Designing a minibinder against a tail fibre assembly protein

The target was the virus tail fibre assembly protein, lambda gpK, from Humidesulfovibrio mexicanus.

Target sequence: MYARIIDGRVAERTEKMPALGETECALIVEVDADVQVGWLWTPEGCVAPTAPPAPDPNAAIDAEILALEATVTQRRLREALLTDEGKTWLAEVEARIAALRTARA

Starting binder sequence: SEGERLKREALEAINKLLAQVQEFIKKVKSDSSRANAELIETYLNMLRQAVLEKPPAGHERSFRKIMRTFRSFERNFEQLKEIARREEEAAAAQ

Predicted starting complex, target first:
Amino acid sequence: MYARIIDGRVAERTEKMPALGETECALIVEVDADVQVGWLWTPEGCVAPTAPPAPDPNAAIDAEILALEATVTQRRLREALLTDEGKTWLAEVEARIAALRTARA
Amino acid sequence: SEGERLKREALEAINKLLAQVQEFIKKVKSDSSRANAELIETYLNMLRQAVLEKPPAGHERSFRKIMRTFRSFERNFEQLKEIARREEEAAAAQ
Repeated sequence: MYARIIDGRVAERTEKMPALGETECALIVEVDADVQVGWLWTPEGCVAPTAPPAPDPNAAIDAEILALEATVTQRRLREALLTDEGKTWLAEVEARIAALRTARA
Repeated sequence: SEGERLKREALEAINKLLAQVQEFIKKVKSDSSRANAELIETYLNMLRQAVLEKPPAGHERSFRKIMRTFRSFERNFEQLKEIARREEEAAAAQ
């Protein structure tokens, strides 16, 4: 099995050794049969690309909690003490924060 | 030790081919063949650095894998030399 390497990646697989390309800078390396298009070339052989790290499942939740907490200013707290509208607003923010905390992994 | 022998042999082989490729780059007339030879040189330098960065002990398998890749580049260079020879013969026939 042969791989055509372009820009450090497997671009093509063939069973027969291909000719060097006339218009592209490419190398032909002998590879194991499991090597696939998109794999990375290394000095020790081709390797499957690693997936990007899985996103932290809590990162978006924690960012939203932080944003909600930032809306609770001293002015908003005073309004919650002094008005029904301020109390309702603050209760909704706290309920949303509680729901987000419950949704954490 | 086997690791010391494999490392030494890998560096000797790589350096020998690098010297040949570098000499070819100086002499080749075709821009296409020069660009392909420069690519082979780049990858050979990557193999050389991979060998240099490994201590001999415990890396015998790595040295063997690198030499397998090296043999592929030897084959690429032989093809390139043949292409360049044919191009020069065609130009001389004009």

All structures and effects on binding described here were computed by a predictive model, and none was measured.

Round 1 tested Q79R in the binder's third helix, where Gln79 had packed against Leu20 in a target loop. Predicted affinity was essentially unchanged, and the starting design remained the incumbent. Arginine also reached target Met17 and hydrogen bonded to the Pro18 backbone, but binder Leu39 lost touch with target Cys25 and Ala26, perhaps cancelling the gain.

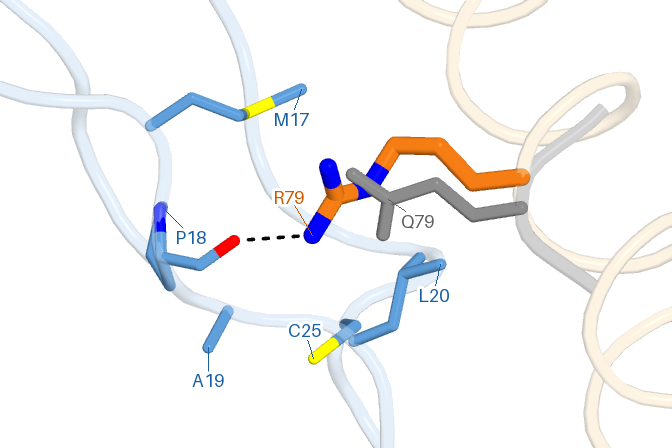
Q79R near target Met17, Pro18 and Leu20, with the old side chain in gray, the new one in orange and target residues in blue. In every panel, a dashed line is a polar contact in that particular model; some don't hold up in repeat predictions, and the text doesn't count them.

Round 2 made the change S72I, also in helix 3. Ser72 had rested on target Val29 and hydrogen bonded to the backbone of Glu30. Predicted affinity fell sharply, and the model could no longer place the binder reliably. Isoleucine is branched and has no hydroxyl, so it probably both crowded the target strand and removed a hydrogen bond.

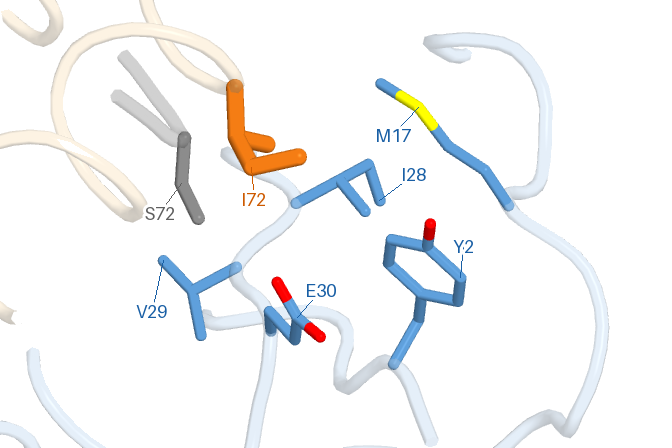
S72I beside target Ile28, Val29 and Glu30.

Round 3 paired Y43F with I66V. Tyr43, in helix 2, had touched target Ile5, Leu27 and Trp41 and bonded to the Gly8 backbone, while Ile66, in helix 3, had touched target Pro43 and Glu44. The pair was predicted to impair binding and was dropped. Phe43 kept only Leu27 and Trp41, and Val66 only Pro43. Either trimmed side chain could have been responsible.

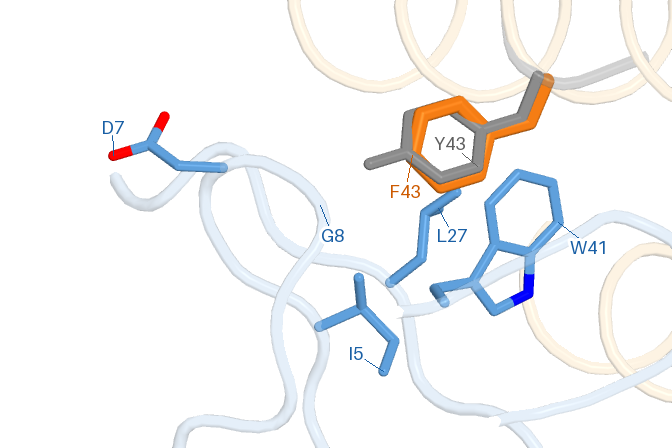
Y43F with target Ile5, Gly8, Leu27 and Trp41.

Round 4 introduced L80H in helix 3, where leucine had only grazed target Leu20. The calculation showed no preference, so the incumbent stayed. Histidine packed against Leu20, but this peripheral contact apparently added little.

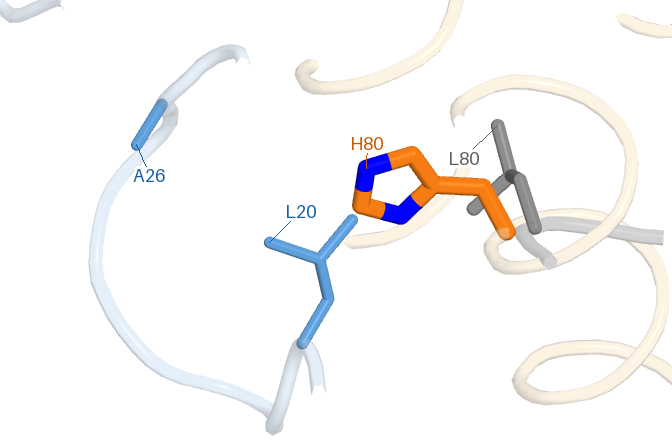
L80H near target Leu20 and Ala26.

Round 5 tried E38Q at a helix 2 position with no lasting contact to the target. Predicted affinity held level, and the change was not kept. Glutamine made no steady contact either, suggesting that this charge mattered little to the interface.

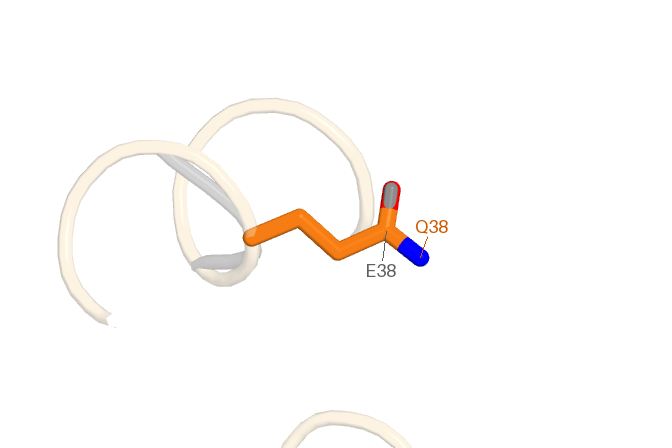
E38Q, with no target residue near enough to be drawn.

Round 6 made the single change Y43H, replacing the tyrosine that spanned target Ile5, Gly8, Leu27 and Trp41. Predicted affinity rose, and this design became the incumbent. Histidine retained Leu27 and Trp41 but gave up Ile5 and the bond to Gly8, and binder Ile83 lost contact with target Leu20. The contacts did not explain the gain, although they showed that the tyrosine's extra reach was dispensable.

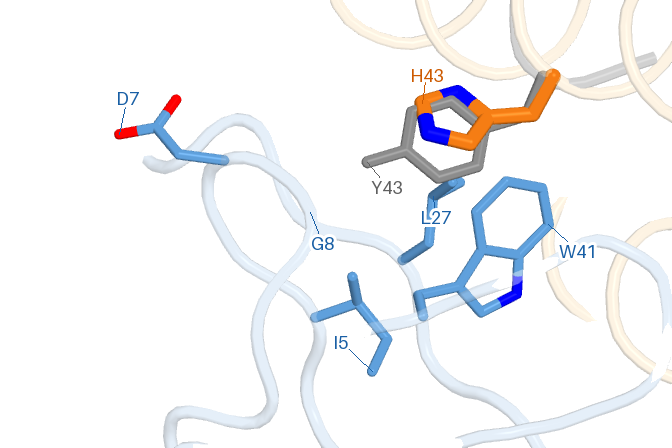
Y43H with target Ile5, Gly8, Leu27 and Trp41.

Round 7 combined N36G, H43W, A50W and I66Y. Binder Asn36 had touched target Cys25, His43 had touched Leu27 and Trp41, Ala50 had touched Pro43, and Ile66 had touched Pro43 and Glu44. The set was predicted to destabilize the complex severely, and no dependable binding arrangement emerged. The large aromatic rings may have overfilled the interface, and glycine may have weakened helix 2, but these effects could not be separated.

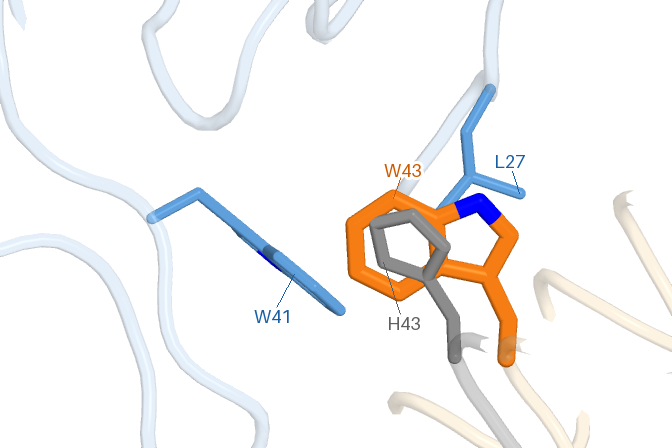
H43W beside target Leu27 and Trp41.

Round 8 examined A50R, at the helix 2 alanine that lay against target Pro43. It left predicted affinity about where it was and was not adopted. Arginine kept Pro43 and added packing and a salt bridge with target Glu44. Exposed salt bridges often yield little because both charges must shed water, and binder Lys54 already paired with this glutamate.

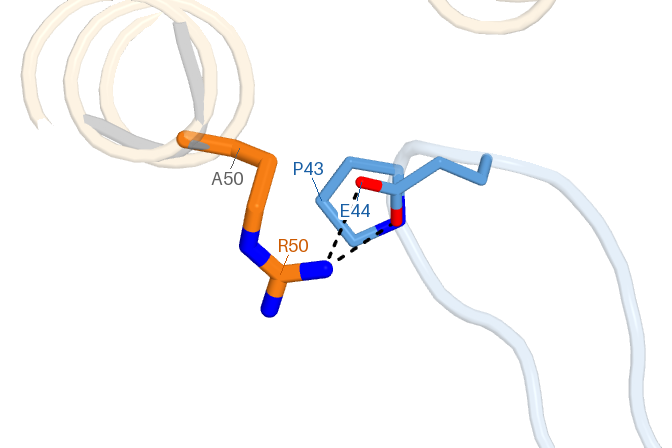
A50R with target Pro43 and Glu44.

In round 9, A50M replaced the same alanine next to target Pro43. The calculation disfavored it, and alanine stayed. Methionine touched Pro43 and Glu44, and some neighboring contacts formed, but binder Leu47 lost target Trp41 and binder Ile66 lost Pro43. The added bulk may have disturbed the packing without offering the compensating charge that arginine had.

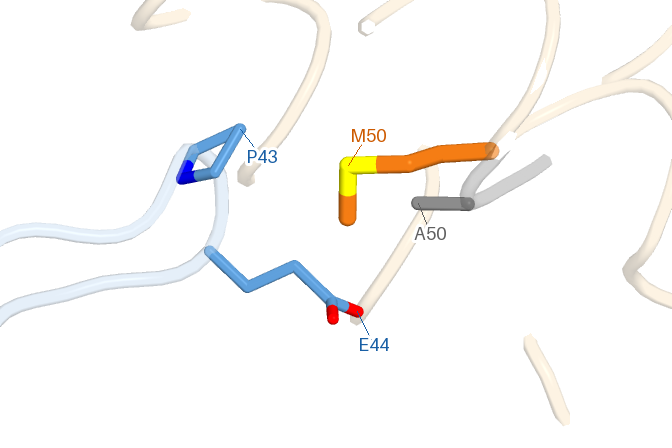
A50M with target Pro43 and Glu44.

Round 10 brought together T69N and R75K in helix 3. Thr69 had packed on target Trp41 and bonded to the Pro43 backbone, while Arg75 had touched target Met17 and formed a salt bridge with Glu30. Predicted affinity increased, and both changes entered the incumbent. Asn69 kept the threonine's contacts and added hydrogen bonds to Trp41 and the Thr42 backbone. Lys75 kept Met17 but lost the salt bridge, and binder Arg68 gained packing on target Glu30 and Val31. An amide can both donate and accept hydrogen bonds, which made Asn69 a plausible contributor, though neither change was tested alone.

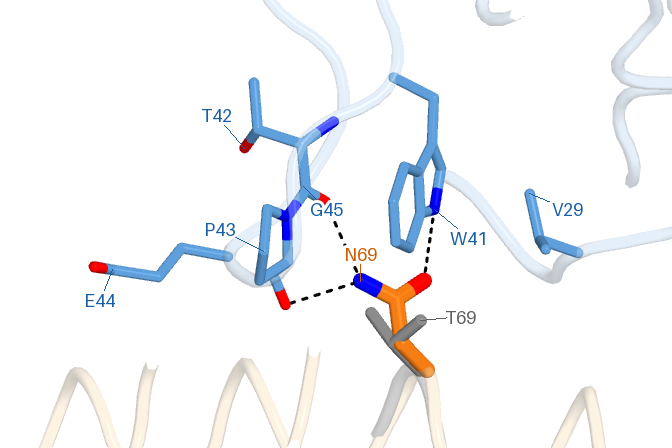
T69N among target Trp41, Thr42 and Pro43.

Round 11 tested N76S in helix 3, where Asn76 had packed on target Ile28 and hydrogen bonded to its backbone. Predicted affinity decreased, so asparagine was retained. Serine merely brushed target Met17 and Ile28. Although polar, it was probably too short to reach the strand's backbone.

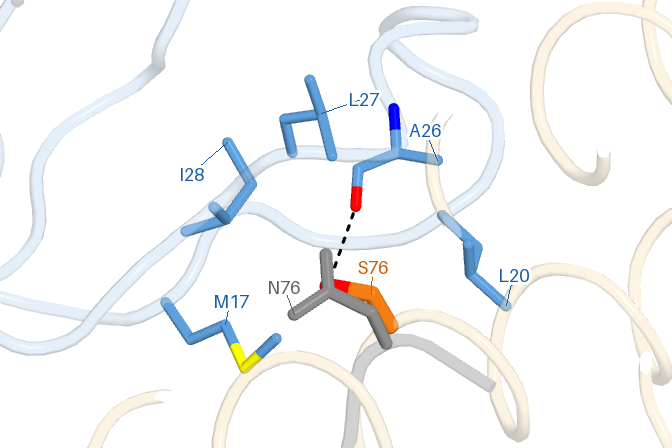
N76S near target Met17, Leu27 and Ile28.

Round 12 made K65A, shortening a helix 3 lysine that had leaned on target Glu44. The calculation was indifferent, and lysine stayed. Alanine still touched Glu44, so that contact apparently needed neither the long chain nor its charge.

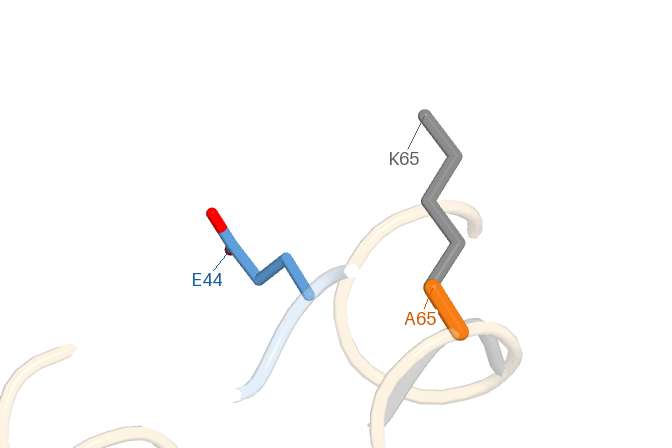
K65A beside target Glu44.

Round 13 joined A35Y in helix 2 with L80I in helix 3. The old residues had made only glancing contact with target Cys25 and Leu20, respectively. Predicted affinity hardly moved, and neither change was carried forward. Both new side chains packed against those same partners, while binder Glu87 came close to the like charge of target Glu22. The extra packing was perhaps too marginal to matter, or was offset by repulsion.

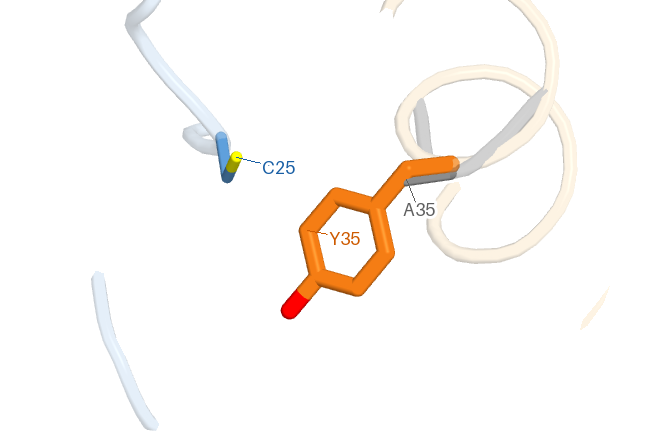
A35Y beside target Cys25.

Round 14 tried N36Q in helix 2, where asparagine had packed against target Cys25. The change was predicted to stabilize the complex and gave a new incumbent. Glutamine exchanged that contact for a hydrogen bond to the backbone of target Ala26. Its additional methylene probably brought the amide within reach.

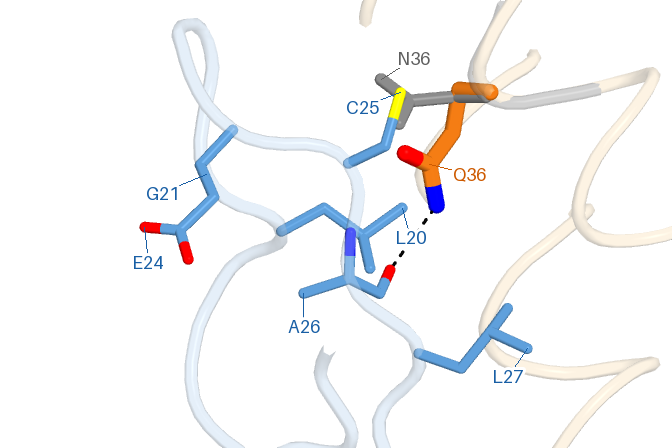
N36Q near target Leu20, Cys25 and Ala26.

Round 15 combined I40M, H43S and M46Q in helix 2 with F70A in helix 3. Ile40 had skimmed target Leu27, His43 had packed on Leu27 and Trp41, Met46 had packed on Trp41, and Phe70 had made no steady target contact. The calculation favored the set, and all of it passed into the incumbent. Met40, Ser43 and Gln46 touched the target only lightly, and Ala70 made no lasting contact. Elsewhere, binder Lys65 gained a salt bridge with target Asp32, Ser62 packed on target Glu44, and Gln79 on target Ala19. Reduced bulk may have let helix 3 settle more closely, but no single change could be credited.

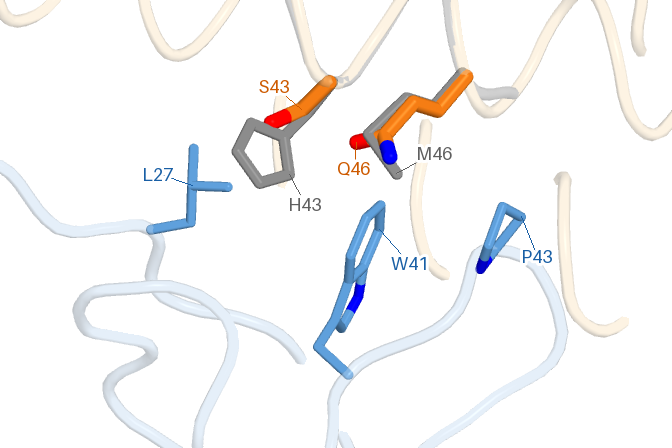
H43S and M46Q with target Leu27, Trp41 and Pro43.

Round 16 introduced F73H in helix 3, where Phe73 had covered target Leu27, Val29 and Trp41. This was predicted to impair binding and was set aside. Histidine kept only Leu27, and new contacts from binder Met40, Gln46 and Lys75 did not compensate. The smaller, more polar ring was probably a poor match for this hydrophobic patch.

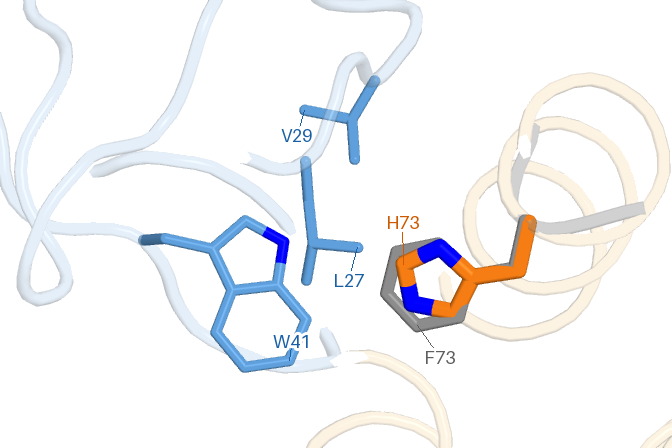
F73H against target Leu27, Val29 and Trp41.

Round 17 applied L39F, L47P, S72D and F73Y. In helix 2, Leu39 had packed on target Cys25, Ala26 and Leu27, and Leu47 on Trp41 and Pro43. In helix 3, Ser72 had engaged target Val29 and the Glu30 backbone, and Phe73 the patch of Leu27, Val29 and Trp41. Predicted affinity fell steeply, and the incumbent stood. Phe39 lost Leu27, Pro47 lost Trp41, Tyr73 lost Val29, and binder Gln36 lost its bond to Ala26. Asp72 preserved the serine's contacts but placed a negative charge beside Glu30. Repulsion, thinner packing and a helix-distorting proline were all possible causes.

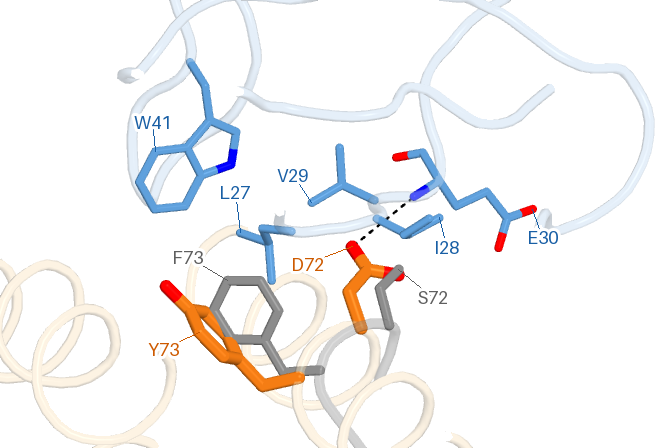
S72D and F73Y with target Leu27, Val29, Glu30 and Trp41.

Round 18 tested N76Y, replacing the asparagine bonded to the backbone of target Ile28. The calculation strongly disfavored it, and it was discarded. Tyrosine left Ile28 and packed on target Leu20 instead. Together with the serine result, this suggested that the site needed a polar group at just the right distance from the strand.

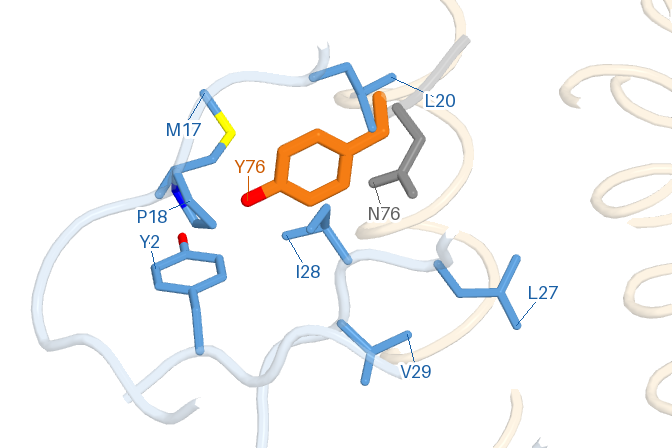
N76Y near target Met17, Leu20 and Ile28.

Round 19 combined A50F, K54H, N76M and Q79W. Ala50 had touched target Pro43, the loop residue Lys54 had paired with target Glu44, and Asn76 had bonded to Ile28. Gln79 by then packed on target Ala19 and Leu20 and bonded to the Pro18 and Leu20 backbone. Predicted affinity decreased greatly, and the set was not kept. Met76 and Trp79 packed broadly but made no backbone hydrogen bonds, His54 lost the salt bridge, and Phe50 touched Glu44 instead of Pro43. Binder Asn69 also lost target Trp41. Hydrophobic contact apparently could not replace the polar interactions, although no individual change could be blamed.

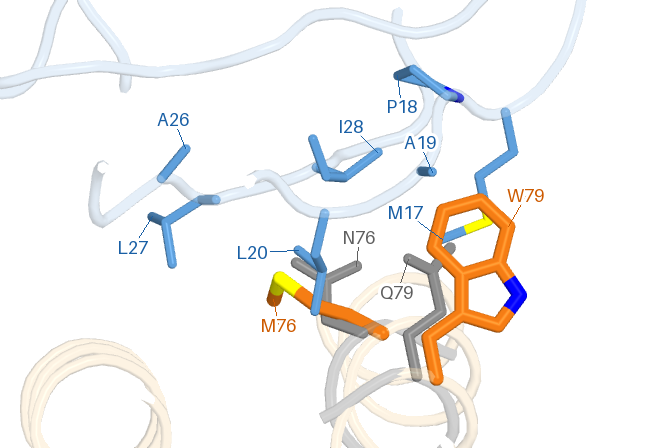
Q79W and N76M with target Met17, Pro18, Ala19, Leu20 and Ile28.

The best design overall was the incumbent from round 15, carrying N36Q, I40M, Y43S, M46Q, T69N, F70A and R75K. Its predicted affinity was far higher than that of the starting design, and its interface was modelled with confidence.

Final binder sequence: SEGERLKREALEAINKLLAQVQEFIKKVKSDSSRAQAELMETSLNQLRQAVLEKPPAGHERSFRKIMRNARSFEKNFEQLKEIARREEEAAAAQ

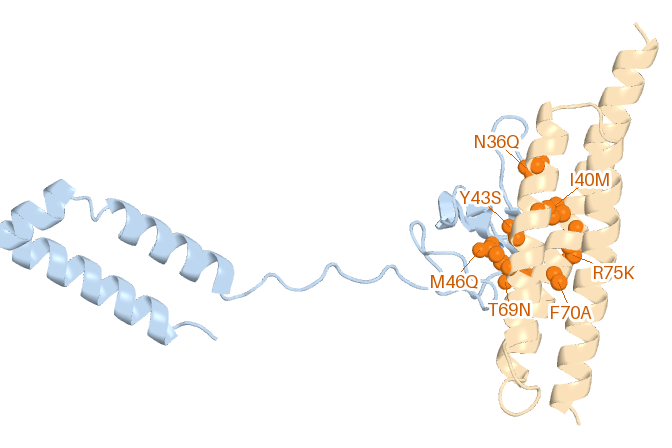
The final complex, with the target in pale blue, the binder in pale orange and side chains that differ from the start as orange spheres.

For this target, the predictions favored a hydrophobic center surrounded by well-placed hydrogen bonds, many to the target's backbone. Binder Phe73 covered target Leu27, Val29 and Trp41, flanked by Leu39 and Leu47, with Ile66 and a small Ala50 against target Pro43. Around them, the preferred design had binder Gln36 bonding to target Ala26, Asn69 to Trp41, Thr42 and Pro43, Ser72 to Glu30, Asn76 to Ile28, and Gln79 to Pro18 and Leu20. Side-chain length appeared especially important at positions 36 and 76. Binder Lys54, Lys65 and Arg68 complemented target Glu44 and Asp32, though an extra salt bridge brought no predicted gain. Positions 43 and 46 accepted polar residues with little target contact.

The predictions argued against a branched hydrophobic residue at binder position 72, a polar ring at 73, uncharged bulk at 50, and any tested replacement of Asn76. Proline within helix 2, an acid beside target Glu30 and several large aromatics added at once appeared only in disfavored combinations, so they warranted caution on less direct evidence.